The target was a bacterial fosfomycin resistance thiol transferase of the FosX/FosE/FosI family.

Target sequence: MQVKGISHITLIVRDVEHMAKFLCEGLGAEAVYDSAGSNFSFSREKFFVLGGVWLAAMQGQPTERSYRHTAFEVDEAELPLFEARLRALGVEIQASRPRVDDEGLSLYFYDFDNNLFELHAGTLEQRLKRYAK

Starting nanobody sequence: EVQLVESGGGLVQPGGSLTLSCAASGSVSSINVMIWYRQAPGKKRELVAGINSKGNAYYMDSVKGRFTISRDNAKNSVYLQMNSLRAEDTAVYYCTAAVPNRRLRHFDRYWGQGTLVTVSS

Here is the predicted structure of the unmutated complex.
């Protein structure tokens, strides 16, 4: 028996409709479930798919900000366009940090409920290959 | 360095069409994405459409279905075909380009001077 991968990631947000704009318009997620008018869920929630990963947005009280984050892989050519889309939604892009050469470029940003996300242009294989040199 | 020159702006009636062009020169091989913004009088600059080096395009909802962005890599140019124009599309349209800066871990951005589009009877 083995772990087959990530099943889903749960995100606590104050407003699932606002989160839907962030995920769908900002990041290109697909909305796939809405608990409105349903008795299947104990709380207000919506499900999305982004990069093949199931994201569950559940209504609740957000926690304080921290460096804990979820990173999604993107091509480097997409980063400036993602930045423009996120800024158009009112998302503040966090300042870049210096890194060693060959680590790839990233965007860091909070959603509207203190969940930190990263879009990263690189893979683990690429990173380990560079470190082994 | 990258220089950007927009052209194709002008006066057009509602429902009409225009094509904007943006020609890039200088160190163009490093351009990662090209983006059109617009700014109406008294309003904040807003995103219109963008296209990356692979030809993947993005549109704001207000222009989706009416505007088409395309790229000619051989000419280092990007085009914005604007159809079914409305008074609300009146603005100065700016072309921008993003170039990776790997030392500083960001993209350098270059802007053209803008081209005016007026949609009026």
């Amino acid at each position: 028996m083995q772990v087959k991968g990530i099943s889903h990631i749960t995100l606590i947000v104050r407003d699932v409709e606002h989160m839907a704009k962030f995920l769908c318009e900002g990041l290109g997620a697909e909305a796939v479930y809405d608990s409105a008018g349903s008795n299947f869920s104990f709380s207000r929630e919506k499900f999305f798919v982004l990069g093949g990963v199931w994201l569950a947005a559940m209504q609740g009280q957000p926690t304080e900000r921290s460096y804990r984050h979820t990173a999604f892989e993107v091509d480097e050519a997409e980063l400036p366009l993602f930045e423009a889309r996120l800024r158009a939604l009112g998302v503040e892009i966090q300042a870049s940090r210096p890194r060693v050469d060959d680590e790839g470029l990233s965007l860091y940003f909070y959603d509207f409920d203190n969940n930190l996300f990263e879009l990263h242009a690189g893979t683990l294989e690429q990173r380990l290959k560079r470190y082994a040199k | 360095e990258v220089q950007l020159v927009e052209s194709g702006g002008g006066l057009v009636q509602p429902g009409g069409s225009l094509t904007l062009s943006c020609a890039a020169s200088g160190s163009v091989s490093s351009i990662n994405v090209m983006i059109w913004y617009r700014q109406a009088p008294g309003k904040k600059r807003e995103l219109v459409a963008g296209i990356n080096s692979k030809g993947n395009a993005y549109y704001m909802d207000s222009v989706k279905g009416r505007f088409t962005i395309s790229r000619d890599n051989a000419k280092n140019s990007v085009y914005l075909q604007m159809n079914s124009l409305r008074a609300e599309d009146t603005a100065v349209y700016y072309c921008t380009a993003a170039v990776p800066n790997r030392r500083l871990r960001h993209f350098d951005r270059y802007w053209g001077q803008g081209t005016l589009v007026t949609v009026s009877s």

Every structure described, and every gain, loss or lack of change, was computed rather than measured.

The first mutant carried K54→Y in the binder's CDR2 (numbering is sequential along each chain), replacing a lysine that formed a salt bridge with target D75. Computationally, it bound less favorably than the starting design, which remained the template. The mutant could not be placed reliably on the target, but losing a positive charge beside an acidic residue was a plausible cause.

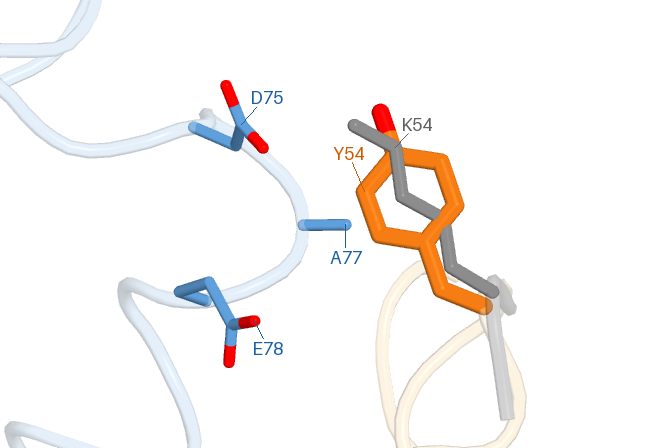
Binder K54→Y near target D75, A77 and E78, with the old side chain in gray, the new one in orange and the target's residues in blue. The close-ups each come from a single predicted structure, whose polar contacts are dashed; the text counts only contacts that most of the models share.

In CDR3, R102→N replaced an arginine that was paired with target E76. I read this as a predicted loss for binding, and the arginine stayed. No dependable model of the complex emerged. A short, neutral asparagine cannot form a salt bridge, so E76 was probably left without a positive partner.

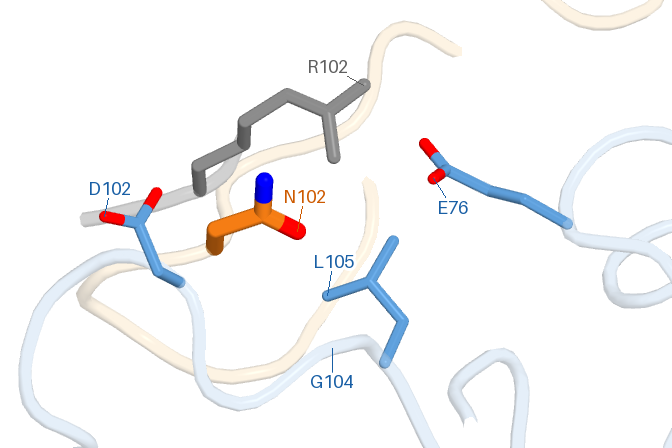
Binder R102→N with target E76, D102, G104 and L105.

P100→R, in the same loop, changed a proline that only grazed target E76 and L105. This mutant was predicted to associate more readily than the template and took its place. R100 lay against both residues and formed a salt bridge with E76, so reach and charge together likely explained the gain. Elsewhere, binder L47 reached target A88, binder F107 met target E76, and binder R105 paired with target D101 while giving up a backbone hydrogen bond to target S96. Binder R102 lost its bridge to E76, and binder N52 its contact with target A77.

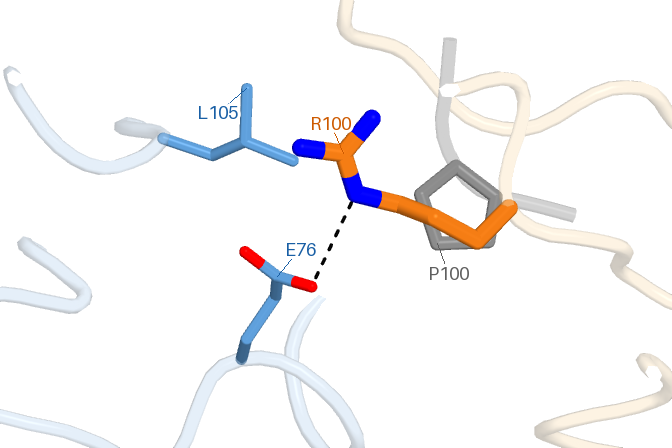
Binder P100→R beside target E76 and L105.

R102→Y returned to the CDR3 arginine, which now made only glancing contact with target E76. In the calculations, the binder carrying it bound comparably to the template, and the mutation was not kept. Tyrosine touched E76 just as lightly. With binder R100 now supplying a positive partner, position 102 probably mattered less than when asparagine was tried, although the two replacements also differed in chemistry.

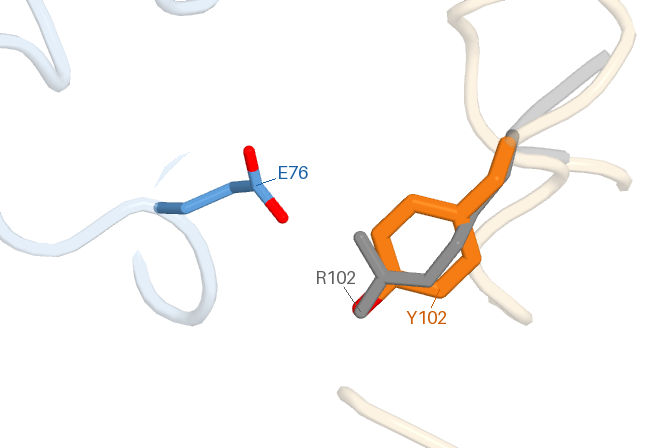
Binder R102→Y near target E76.

N56→Y put an aromatic ring in CDR2, where the asparagine had hydrogen-bonded to target E78 in the starting design but only brushed it in the template. The prediction amounted to a large loss for binding, and N56 was retained. The mutant had no well-defined placement on the target. There may have been too little room for tyrosine at a site suited to a small polar group.

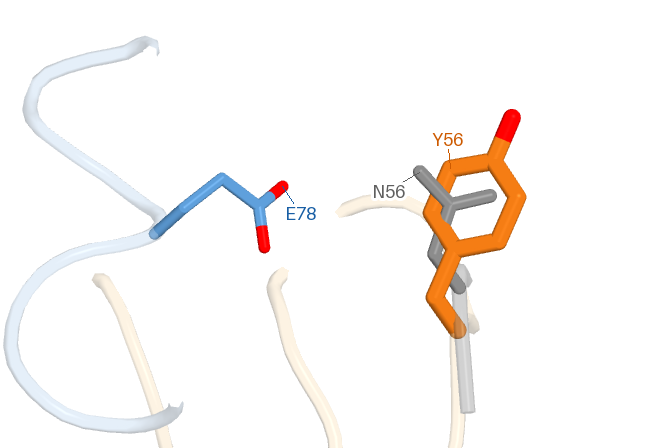
Binder N56→Y next to target E78.

Also in CDR2, N52→T exchanged an asparagine that rested against target E78 and hydrogen-bonded to it. The mutant was expected to engage the target more readily and became the template. Threonine still lay against E78, though without the hydrogen bond in this model. Binder R102 regained its salt bridge with target E76, while binder M60 parted from target A88. The compact, branched side chain may have seated the loop better, but the contacts gave no firm explanation.

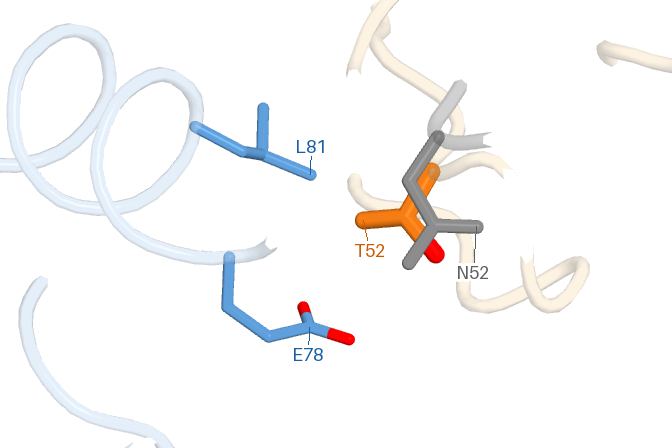
Binder N52→T with target E78 and L81.

Y58→T shortened a CDR2 tyrosine that leaned on L81 and R85 of a target helix. Computationally, this binder compared very unfavorably with the template, so the tyrosine stayed. Threonine still touched both residues, while binder R105 lost its salt bridge to target D101. A small side chain probably could not cover the leucine and the arginine's hydrocarbon stem as a broad ring did.

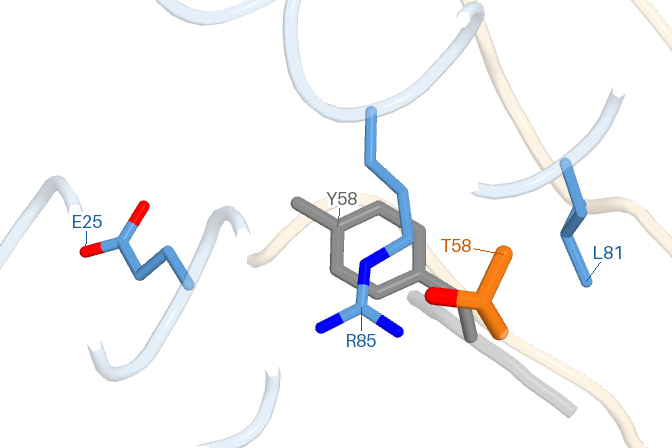
Binder Y58→T with target E25, L81 and R85.

In CDR1, N32→D placed a negative charge where the asparagine sat against target A77. As I see it, this was a predicted gain for binding, and it was carried forward. Aspartate kept the same contact and nothing else was gained or lost, so the interface did not explain the result. An effect on the loop's own conformation was one possibility.

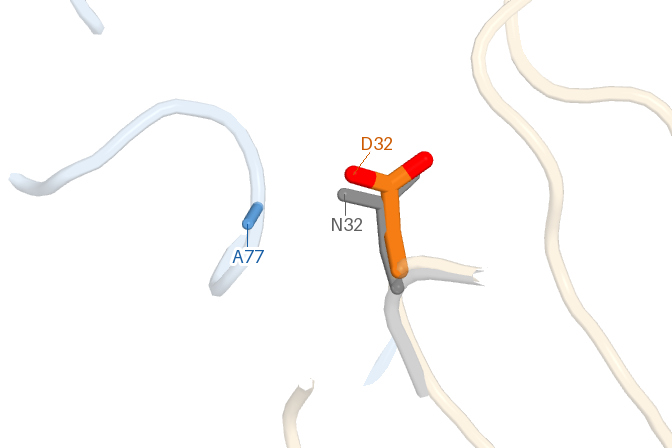
Binder N32→D beside target A77.

G50→F added a bulky side chain to a CDR2 glycine that was just within reach of target L81. The mutant was predicted to associate far less readily than the template and was set aside. Its position on the target was uncertain. Although phenylalanine generally suits a leucine neighbor, the absence of a side chain here probably allowed the target helix to come close.

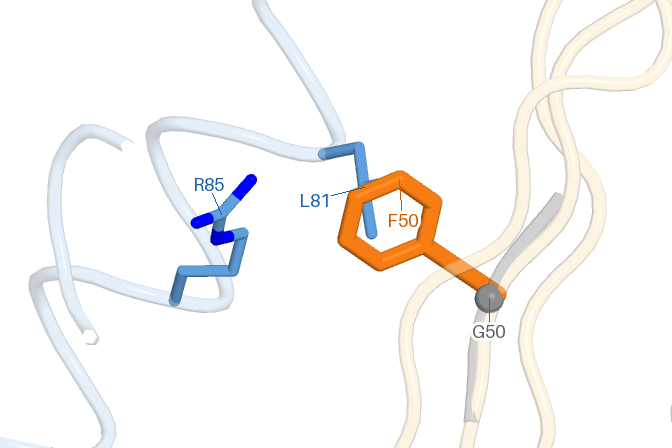
Binder G50→F, overlaid on the template's pose, with target L81 and R85.

R109→T replaced the CDR3 arginine that formed a salt bridge with target E83. By computation, the resulting binder bound about as well as the template, which was left unchanged. Threonine made no lasting contact with the target. The bridge therefore seemed to contribute little, as often happens when water competes for an exposed pair of charges.

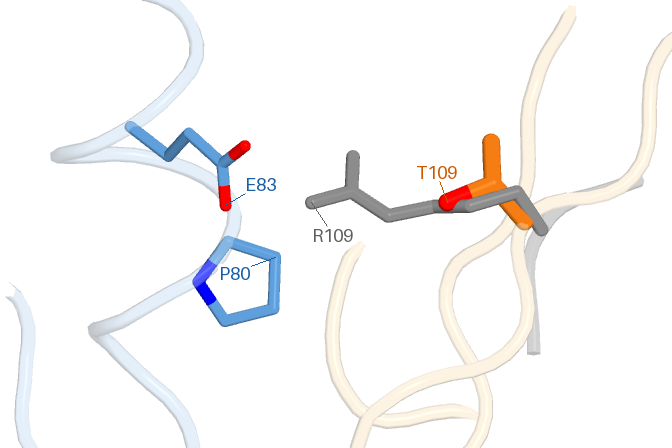
Binder R109→T near target P80 and E83.

I35→A trimmed a CDR1 isoleucine that nestled against target L81. I took the prediction as a severe loss for binding, and I35 remained. The modelling did not settle on a trustworthy complex. Alanine likely left a gap beside the target's leucine, and it may also have removed support for the binder's neighboring loops.

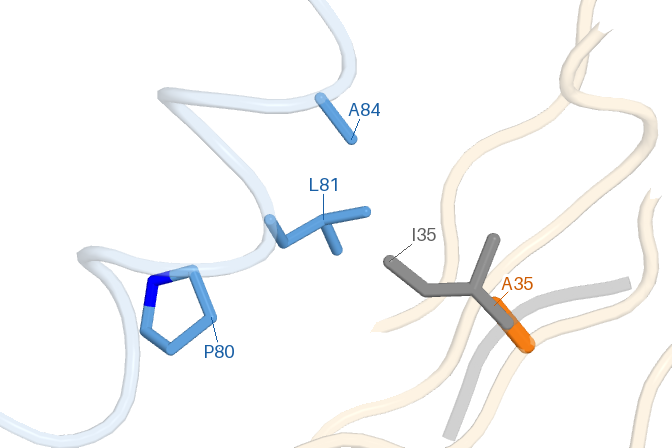
Binder I35→A, superimposed on the template's pose, with target P80, L81 and A84.

A57→T altered a CDR2 alanine that had no consistent contact with the target. This mutant was modelled as associating more readily and became the template. Threonine also stayed clear of the target, but binder K54 came to rest against target E78 and lost its salt bridge to target D75. The benefit was presumably indirect, perhaps through the shape of CDR2, since those contacts alone did not account for it.

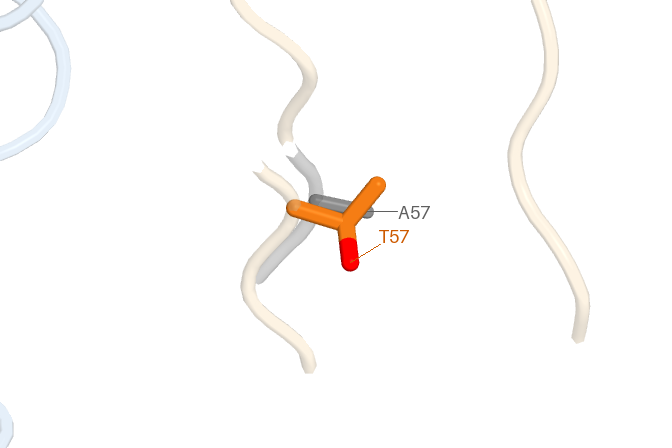
Binder A57→T, with no target residue near enough to be drawn.

R105→D reversed a charge in CDR3. The arginine had lain along target R99, V100 and D101, hydrogen-bonded to the backbone of target R99, V100 and E103, and formed a salt bridge with D101. Computationally, the mutant bound comparably to the template, and it was not adopted. Aspartate merely skimmed target R99 and L105. The contacts did not explain this tolerance, though the cost of immobilizing an arginine against a loop might have offset what its bonds provided.

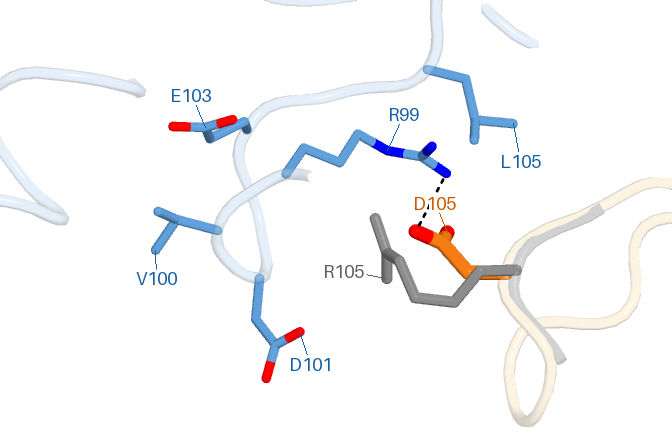
Binder R105→D with target R99, V100, D101, E103 and L105.

K54→N revisited the CDR2 lysine, which now lay against target D75 and E78. To my eye, this was a major predicted loss for binding, and the lysine was kept. Asparagine scarcely reached either residue. Binder R102 also lost its bridge to target E76, and binder R105 its contact with target V100. Together with the tyrosine result, this suggested that the acidic patch favored a long, positive side chain even without a direct salt bridge.

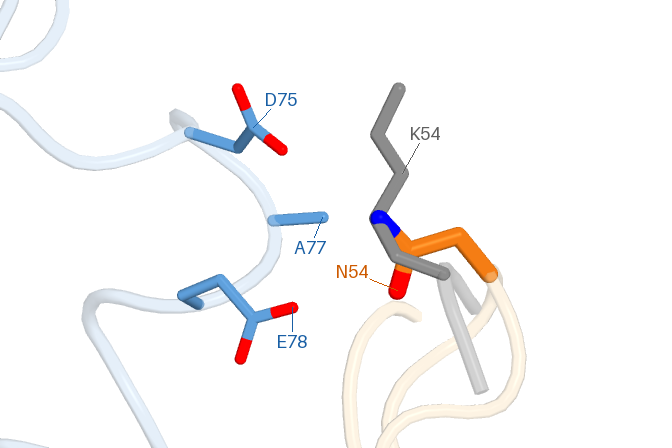
Binder K54→N near target D75, A77 and E78.

F107→N put a small polar residue in place of the CDR3 ring that sat against target E76, P80 and L105. The mutant was predicted to associate much less readily, so the template stood. Of those contacts, asparagine kept only P80. Binder L47 left target A88, binder K54 traded its packing against target D75 and E78 for a salt bridge with D75, and binder R105 approached the like-charged target R99. The ring had probably served as a hydrophobic anchor between the target's helix and loop.

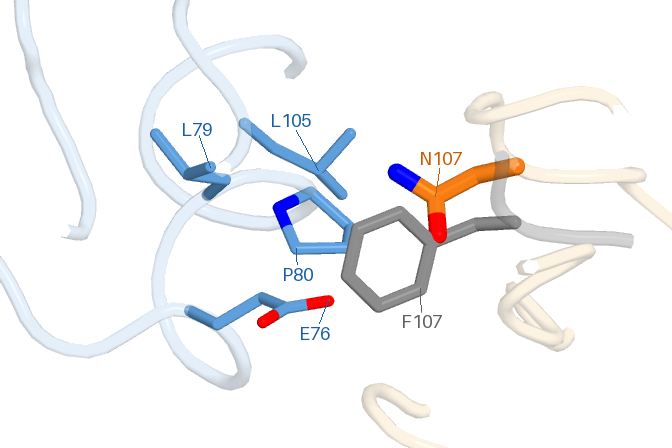
Binder F107→N with target E76, L79, P80 and L105.

I51→T made a CDR2 residue smaller and more polar where the isoleucine had only marginal contact with target L81. In the model, this binder bound on a par with the template, and I51 was left in place. Threonine's contact with L81 was equally faint, suggesting that neither side chain did much at the interface.

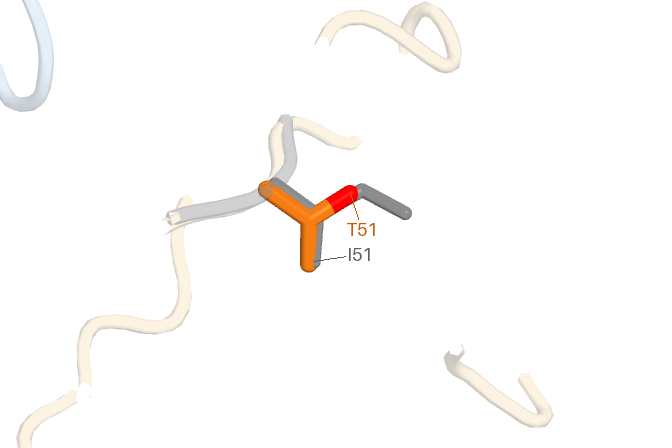
Binder I51→T, with no target residue close enough to appear.

A98→V enlarged a CDR3 alanine that rested on target P80. I counted this as a predicted loss for binding, and the alanine stayed. Valine still met P80, but binder D32 lost target A77, and binder K54 left target E78 while forming a salt bridge with target D75. The extra bulk probably nudged the binder out of a close fit against the helix.

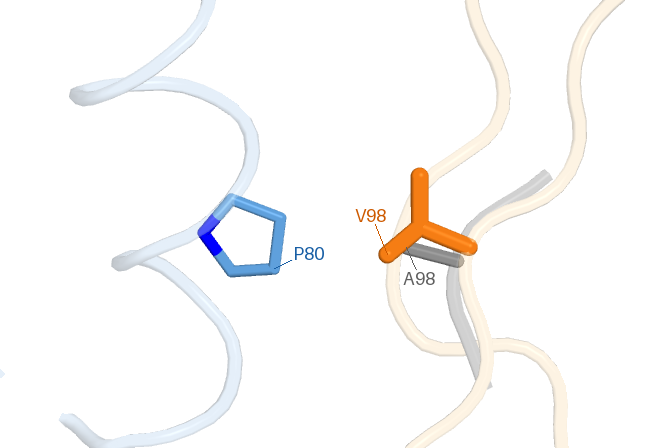
Binder A98→V beside target P80.

The best design of the series combined P100→R, N52→T, N32→D and A57→T. It was predicted to bind far better than the starting nanobody, and its interface was modelled with confidence.

Final nanobody sequence: EVQLVESGGGLVQPGGSLTLSCAASGSVSSIDVMIWYRQAPGKKRELVAGITSKGNTYYMDSVKGRFTISRDNAKNSVYLQMNSLRAEDTAVYYCTAAVRNRRLRHFDRYWGQGTLVTVSS

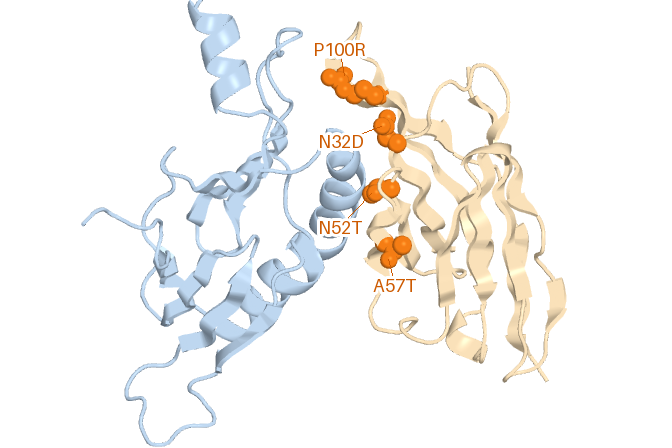
The whole final complex, with the target in pale blue, the binder in pale orange and the side chains that differ from the start as orange spheres.

For this target, the predictions favored close hydrophobic coverage of the helix bearing P80, L81, A84 and R85. On the binder, that meant aromatic rings at Y58 and F107 and a branched aliphatic side chain at I35, where each smaller replacement was very costly. Binder V33 and L47 also touched this helix but were not varied. Small residues were preferred at binder G50 and A98, where added bulk was unfavorable.

Around the target's acidic D75, E76 and E78, the predictions favored long, positive side chains at binder K54 and R100, with compact polar ones at T52 and N56. Binder D32 and T57 were preferred as well, for reasons the contacts left open. Not every salt bridge mattered equally: binder R105 and R109 each tolerated the replacement tried, as did R102 once R100 was present. The changes the models argued against were shrinking the hydrophobic anchors, crowding binder positions 50, 56 or 98, removing the charge at binder position 54, and leaving target E76 without a positive partner.